# A helical minibinder on the strands and loops of a WH1 domain

The surface that the binder covered on its target, a WH1 domain-containing protein from Euteleostomi, was a stretch of β-strands bordered by loops and helices. Nonpolar side chains lay there alongside amides, lysines, glutamates and accessible backbone groups. A 63-residue minibinder met this surface with two helices and a loop residue.

Target sequence: MSGQPPQRRPTNVGSILLTSQENDALYAYLGKKCTTLSSAVVQVYAGDRNSSWKKRCCGVACLVKDISLRSYFIRVYDLKDGKNLFEQEFYNDFAIRFPRSYFLTFAGDASQMGLNFASEEEAKRFREVANDLLVKRQRKTGLMMILLKVQFNSERQNHKKNKRNPEKSHFKHLDF

Starting binder sequence: MFLSSNVEKYFRQQLLNAKSPEEFIRIAEQAIGWFLADYESGDITLEELEEAIEDILKIYKER

Folding the sequences together gives this model.
């Protein structure tokens, strides 16, 4: 092998609750430049003002790497027609909790959100993949801040100007 | 709801494969909670909920 091989694109990870044909349909629904890193059949809940949960929909939750938007999303699809039933971007400081092994919660754009997983094993995998992405983002943000501090100190010693804006650097998304 | 047959098949498989009474009860609790939520939201009828619960009980008795 005389040259560097091209980088492989990530392979879609479907759900064991879906047939091969249903998973293929799910992957087509993702659209171009999107990959699901973990997929599971879920019921989506929204929290109300009385600390209770109201079911909003049922669909296939995908942890989506979106290359075009340079971000990660939780997107829930209707398997029959590919309708996007729910979407949540992994914003800065996004965090997930698992009050139960099969129940994931997070602060959504409008309310607390919950995902009830049919498969506990797929919930575990979804948690592992999501947590890995969130840890990598925190680590990368911390390293960026250290590098910017080193650059700033070096420029003070050499009286050179720095063109970069450090506040914008901490909004970069994971590993695109 | 269009995924209910996938979920029913999955829970039935999990209940049949449970390795202990404690595991069976944990899976059954999860399944009942799932189907009850579908009933409360109108995705399944009361008759469908009752059938799902009776299927769980039948599996328990046959084990």
């Amino acid at each position: 092998m005389s040259g560097q091989p091209p980088q492989r694109r990530p392979t879609n990870v479907g759900s064991i609750l879906l047939t091969s044909q249903e998973n293929d349909a799910l992957y087509a629904y993702l659209g171009k430049k999107c990959t699901t890193l973990s997929s599971a059949v879920v019921q989506v809940y929204a929290g109300d003002r009385n600390s209770s949960w109201k079911k909003r929909c049922c669909g296939v939750a995908c942890l989506v790497k979106d290359i075009s938007l340079r971000s990660y999303f939780i997107r829930v699809y209707d398997l029959k027609d590919g309708k996007n039933l729910f979407e949540q971007e992994f914003y800065n400081d996004f965090a997930i909790r698992f009050p139960r092994s099969y129940f994931l919660t997070f602060a959504g754009d409008a309310s607390q959100m919950g995902l009830n997983f049919a498969s506990e094993e797929e919930a575990k995998r979804f948690r592992e993949v999501a947590n890995d992405l969130l840890v990598k983002r925190q680590r990368k943000t911390g390293l960026m801040m250290i590098l910017l501090k080193v650059q700033f100190n070096s420029e003070r010693q050499n009286h050179k100007k720095n063109k970069r804006n450090p506040e914008k650097s901490h909004f970069k998304h994971l590993d695109f | 709801m269009f995924l209910s047959s996938n979920v029913e098949k999955y829970f039935r498989q999990q209940l049949l494969n449970a390795k202990s009474p404690e595991e069976f009860i944990r899976i059954a609790e999860q399944a009942i909670g799932w189907f009850l939520a579908d009933y409360e939201s109108g995705d399944i009828t009361l008759e469908e909920l009752e059938e799902a619960i009776e299927d769980i009980l039948k599996i328990y008795k046959e084990r």

All structures and binding effects described here were computed, not measured, and may be mistaken.

On the binder's first helix, L3 rested against a nonpolar target patch, N6 made hydrogen bonds, and V7, Y10 and F11 gathered around target A118 and S119. On the second helix, Q30 and W34 faced the strands, and R26 paired with target E120. Binder D38, S41 and D43 surrounded target K55. Each mutant was made from, and compared with, the best design so far, called the reference.

## 1. F11H

F11H scored below the reference, which was the starting design. On the first helix, phenylalanine had leaned against target A118. Histidine instead formed a hydrogen bond to that residue's backbone, and binder W34 lost contact with target N116. The new bond apparently did not make up for the lost packing.

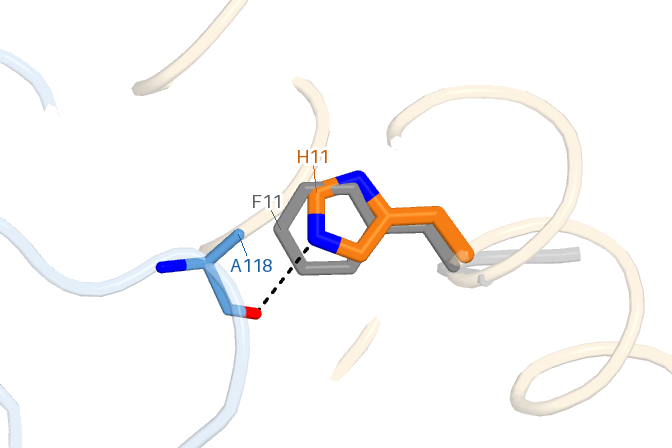
F11H beside target A118, with the old side chain in gray, the new one in orange and the target in blue. Only one of the repeated predictions is pictured each time, with dashes for its possible hydrogen bonds; the text counts only contacts that most of the models share.

## 2. L3V/V7I/S41K

The triple mutant L3V/V7I/S41K scored far below the reference and could not be placed reliably on the target. Binder L3 had touched target V41, C58, G59, V60 and L79, while V7 had met target A118 and S41 had hydrogen-bonded to target K55. Valine may have been too short for the nonpolar patch, isoleucine too bulky, or lysine repelled by K55, but these effects could not be separated.

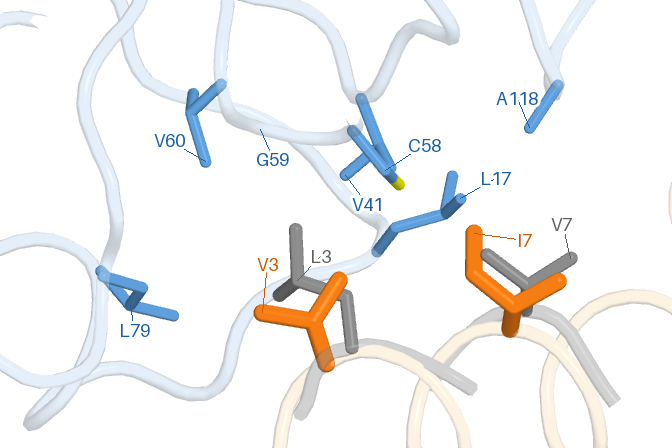
L3V and V7I with target L17, V41, C58, G59, V60, L79 and A118.

## 3. Y10L

With Y10L, the design scored below the reference. This first-helix tyrosine had lain against target loop residues L17 and S119 and hydrogen-bonded to the serine. Leucine touched both, and target A118 as well, but had no hydroxyl to offer. The missing hydrogen bond was a plausible cost, as was the loss of the flat ring.

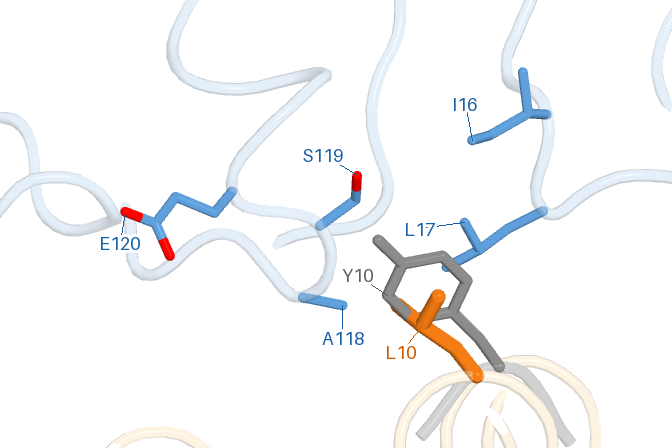
Y10L among target I16, L17, A118, S119 and E120.

## 4. F2L/V7K/Q30K

F2L/V7K/Q30K scored far below the reference. Originally, binder F2 had contacted target K80, V7 had contacted target A118, and Q30 had lain against target Y102 while hydrogen-bonding to the backbone of F117 and A118. The mutant gave no dependable model of the complex, so its contacts were unknown. Burying a charge where valine had been could have been costly, though no mutation could be singled out.

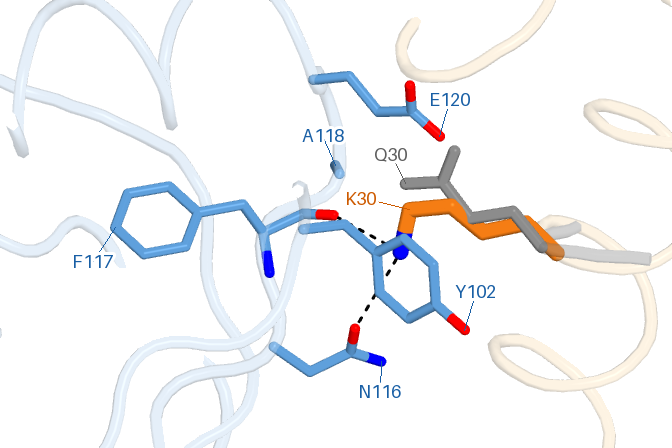
Q30K near target Y102, N116, F117, A118 and E120.

## 5. Y10T

The mutant carrying Y10T scored far below the reference. Threonine kept contact with target L17 but neither packed against target S119 nor hydrogen-bonded to it, and binder L3 lost target L79. Leucine had still reached both loops and had suffered less. This suggested that reach mattered here, and that a hydroxyl on a short side chain could not replace tyrosine's.

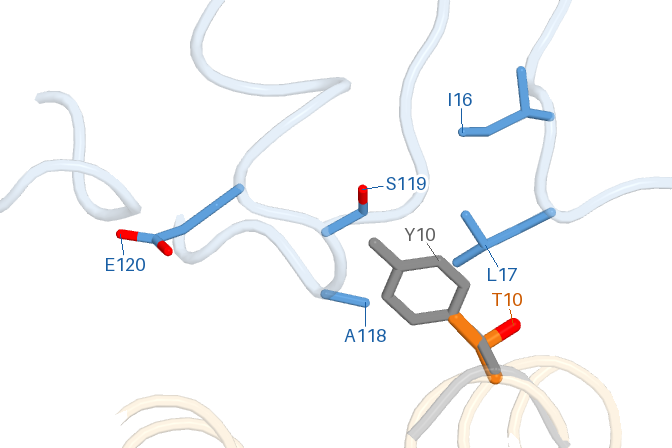
Y10T with target I16, L17, A118, S119 and E120.

## 6. A37L

A37L scored far below the reference. On the second helix, alanine had only grazed target Q43, Y45 and K55. Leucine gained packing against target Y45 and N116, plus a hydrogen bond from its backbone to Y45. However, binder Q30 lost its bond to the backbone of target F117, and W34 lost target N116. The larger side chain seemed to have made its contacts at its neighbors' expense.

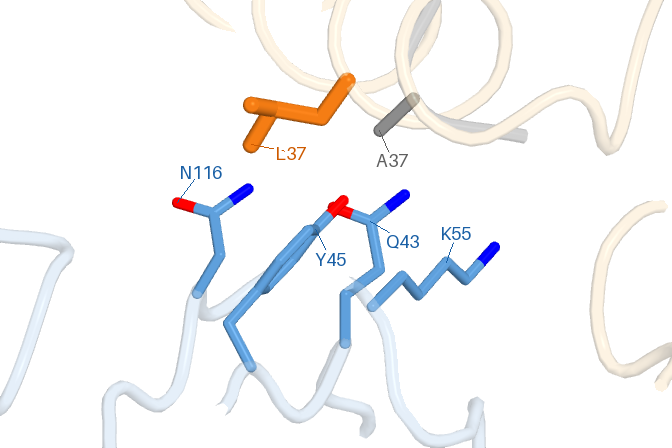
A37L facing target Q43, Y45, K55 and N116.

## 7. D38N

Exchanging an acid for its amide, D38N scored below the reference. The second-helix aspartate had made a hydrogen bond to target Q43 and a salt bridge with target K55. Asparagine hydrogen-bonded to both. Because the partners were the same and the shape nearly so, the missing negative charge was the likely cause.

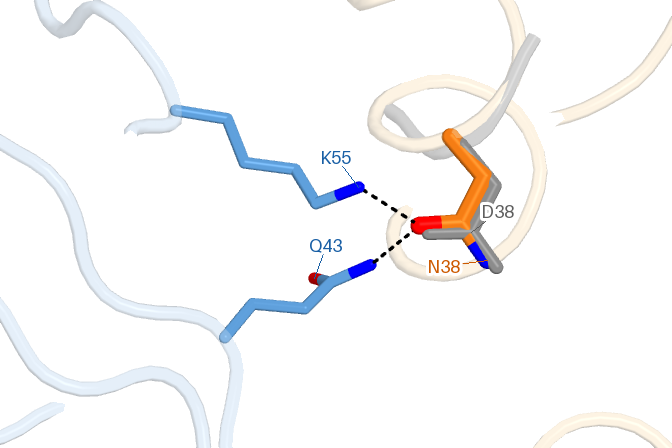
D38N with target Q43 and K55.

## 8. D43N

The same exchange in the binder's loop, D43N, scored far below the reference. A salt bridge with target K55 gave way to marginal contact with target K55 and C58. Unlike the asparagine at binder position 38, this one kept no hydrogen bond to the lysine, which may explain the larger penalty.

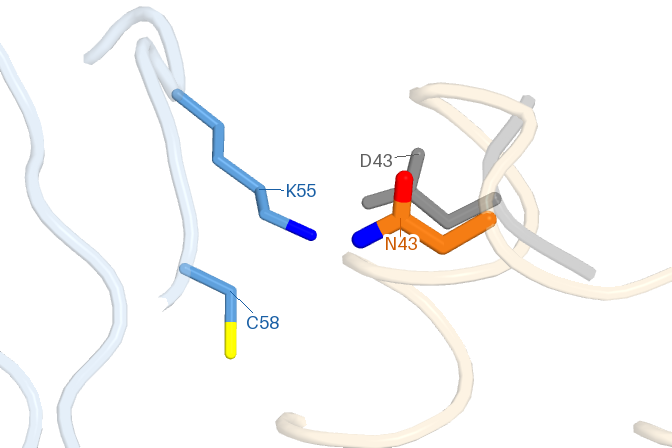
D43N near target K55 and C58.

## 9. F11N/Q30S/W34A

Together, F11N/Q30S/W34A scored far below the reference, leaving the binder's placement uncertain. W34 had spread across target V41, V42, Q43, C58, N116, F117 and A118, and binder F11 and Q30 had also engaged A118. All three replacements were smaller, and their combination probably removed too much of the surface that fitted the target.

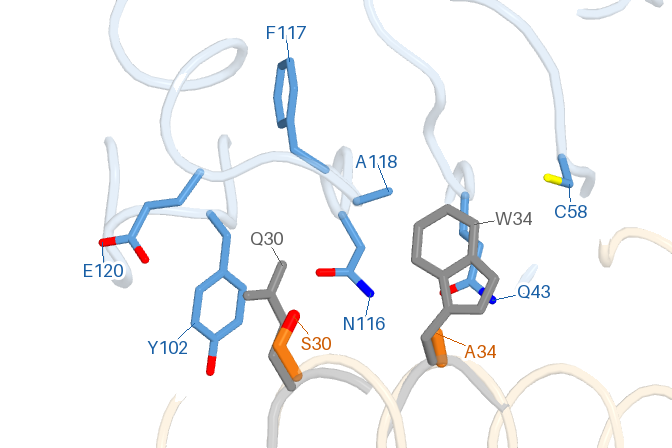
W34A and Q30S, with the mutant overlaid on the reference pose, near target Q43, C58, Y102, N116, F117 and A118.

## 10. M1I/F2Y/D43F

M1I/F2Y/D43F scored far below the reference. At the binder's N-terminus, isoleucine brushed target C58 and K80, where methionine had made no lasting contact, while tyrosine lost the contact that F2 had made with K80. Binder F43 lay against target K55 without a salt bridge, and S41 lost its hydrogen bond to that lysine. Weakened polar pairing at K55 would agree with D43N, although the other mutations may have contributed.

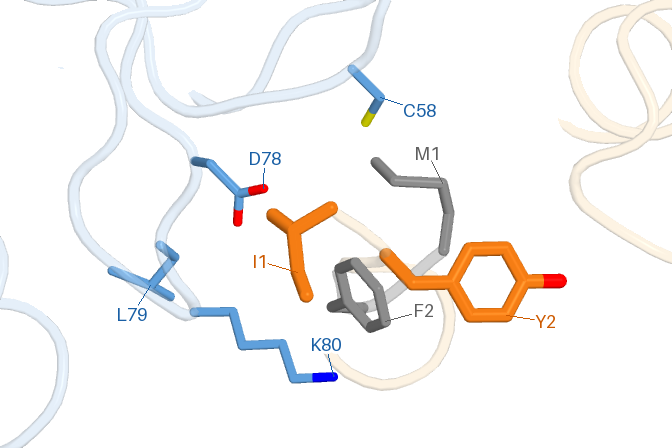
F2Y and M1I beside target C58, D78, L79 and K80.

## 11. L3F/A37N/D43K

The combination L3F/A37N/D43K scored far below the reference and yielded no trustworthy bound arrangement. It enlarged binder L3 at the nonpolar patch, enlarged A37 where leucine had fared poorly, and reversed a charge that had paired with target K55. Crowding and repulsion were both reasonable explanations, but neither was tested alone here.

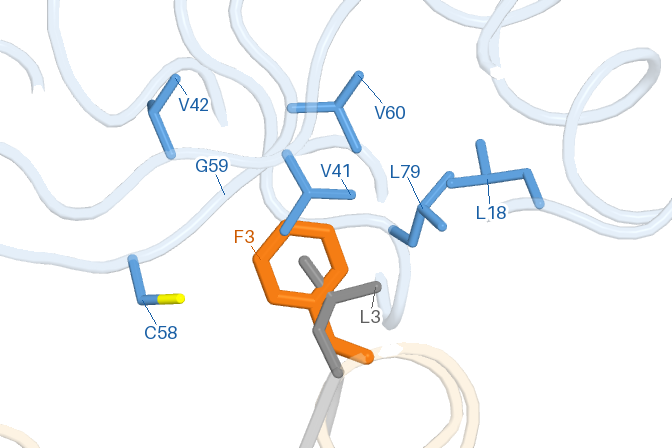
L3F with target L18, V41, V42, C58, G59, V60 and L79.

## 12. Q30H

Q30H scored above the reference and was carried forward, replacing the starting design. Like glutamine, this second-helix histidine touched target Y102 and hydrogen-bonded to the backbone of target F117. It traded the bond to the backbone of target A118 for packing against that residue, and added a hydrogen bond to target N116. Binder W34 lost target C58. The rigid imidazole, able both to pack and to hydrogen-bond, seemed to suit this junction of strand and loop better than a flexible amide.

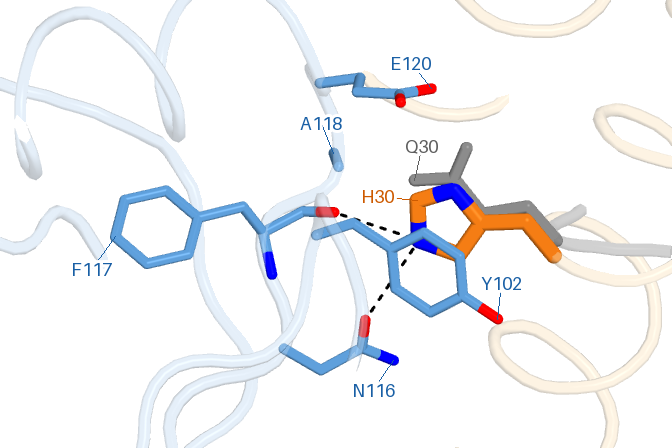
Q30H among target Y102, N116, F117, A118 and E120.

## 13. R26K/H30K/W34F

R26K/H30K/W34F scored below the new reference. Binder K26 did not maintain arginine's salt bridge with target E120. K30 kept contact with target Y102 and the F117 backbone but lost N116 and A118. F34 retained only target Q43 and A118, and binder Y10 lost a contact with A118. The penalty could have come from any of these losses. Lysine at position 30 was at least compatible with a modelled complex, so it need not have caused the uncertain placement of mutant 4.

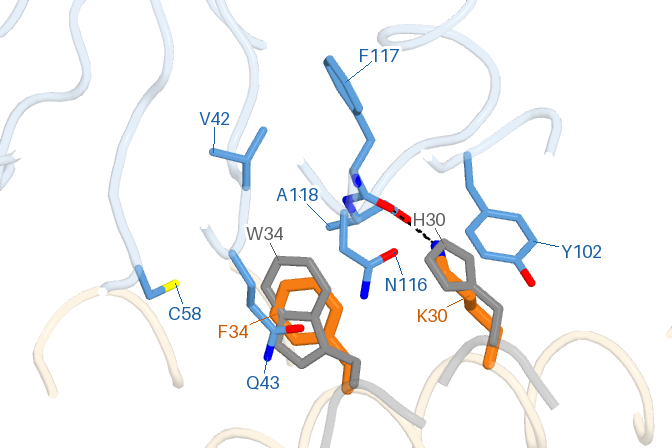
W34F and H30K with target V42, Q43, C58, Y102, N116, F117 and A118.

## 14. W34V

The single mutation W34V scored far below the reference. The hydrogen bond from the binder's backbone to target Q43 survived, as did packing against that residue, but valine no longer reached target V41, V42, N116, F117 or A118. Much of this position's value therefore appeared to lie in the broad indole ring.

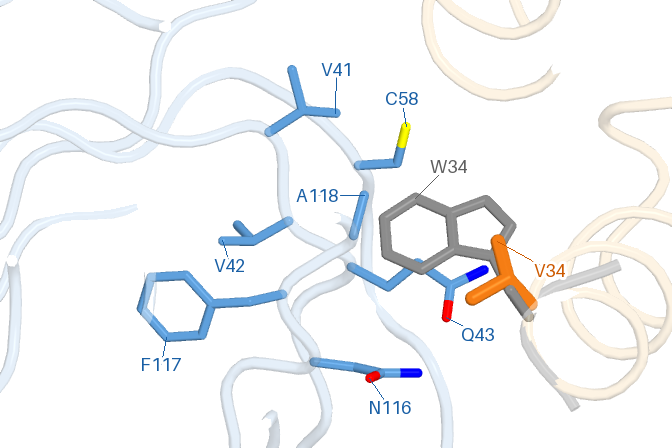
W34V facing target V41, V42, Q43, C58, N116, F117 and A118.

## 15. F2I/S5R/L36K

F2I/S5R/L36K scored above the reference, and all three mutations were carried forward with Q30H. On the first helix, F2 had rested against target K80, whereas isoleucine only skimmed target E22 and K80. Binder positions 5 and 36 made no persistent target contact before or after. The contacts did not explain the gain, and no single mutation could be credited.

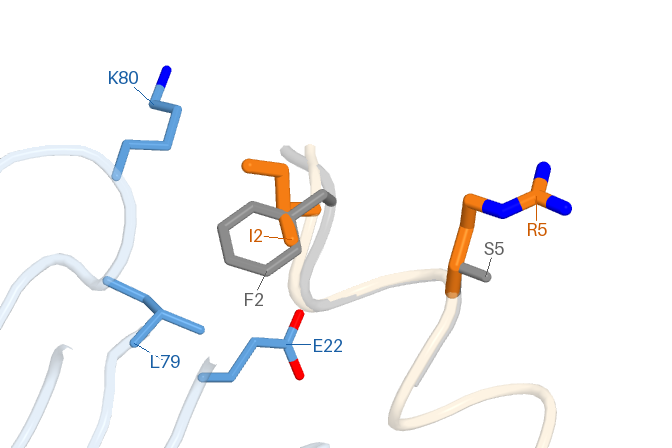
F2I and S5R with target E22, L79 and K80.

## 16. W34F

Made alone on the updated reference, W34F scored below it. Phenylalanine kept the backbone hydrogen bond to target Q43 and touched target Q43, C58, N116 and A118, but lost V41, V42 and F117. The penalty was milder than valine's had been on the previous reference, consistent with a smaller aromatic ring supplying part of tryptophan's coverage.

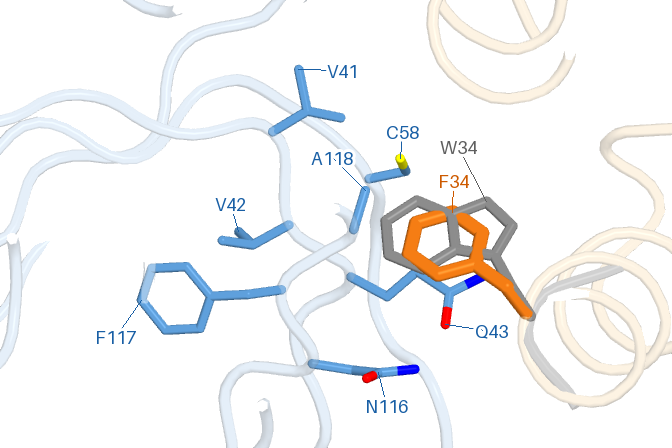
W34F against target V41, V42, Q43, C58, N116, F117 and A118.

## The final design and what the target favored

The best design was mutant 15, carrying F2I/S5R/Q30H/L36K. It scored far above the starting design, and its interface was predicted with confidence.

Final binder sequence: MILSRNVEKYFRQQLLNAKSPEEFIRIAEHAIGWFKADYESGDITLEELEEAIEDILKIYKER

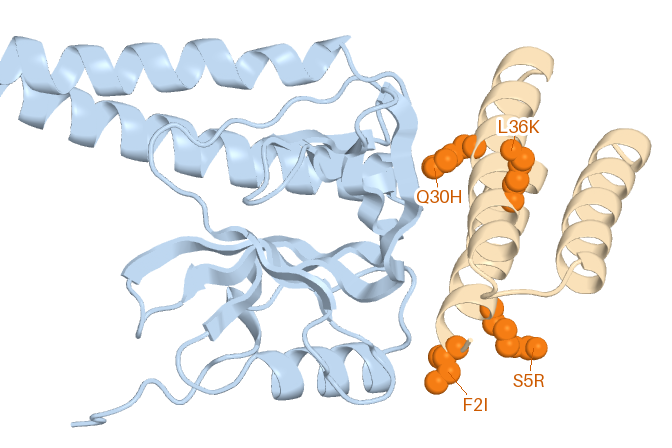
The final complex, with the target in pale blue, the binder in pale orange and side chains that differ from the start as orange spheres.

On the binder's second helix, the predictions favored tryptophan at position 34 to span the target's strands, histidine at 30 to combine packing with hydrogen bonds, and a small residue at 37. Around target K55, they favored negative charges at binder positions 38 and especially 43, accompanied by S41.

On the first helix, they favored tyrosine at 10, which reached both target L17 and S119, and phenylalanine over histidine at 11. Nonpolar L3 and V7, hydrogen-bonding N6 and the second helix's salt-bridging R26 completed the binder's modelled interface, though none was mutated alone.

The changes to avoid, by these predictions, were shrinking binder positions 10 or 34, adding bulk at 37, and removing the acids that faced target K55. A new contact offered no assurance of better predicted binding when established ones were lost with it.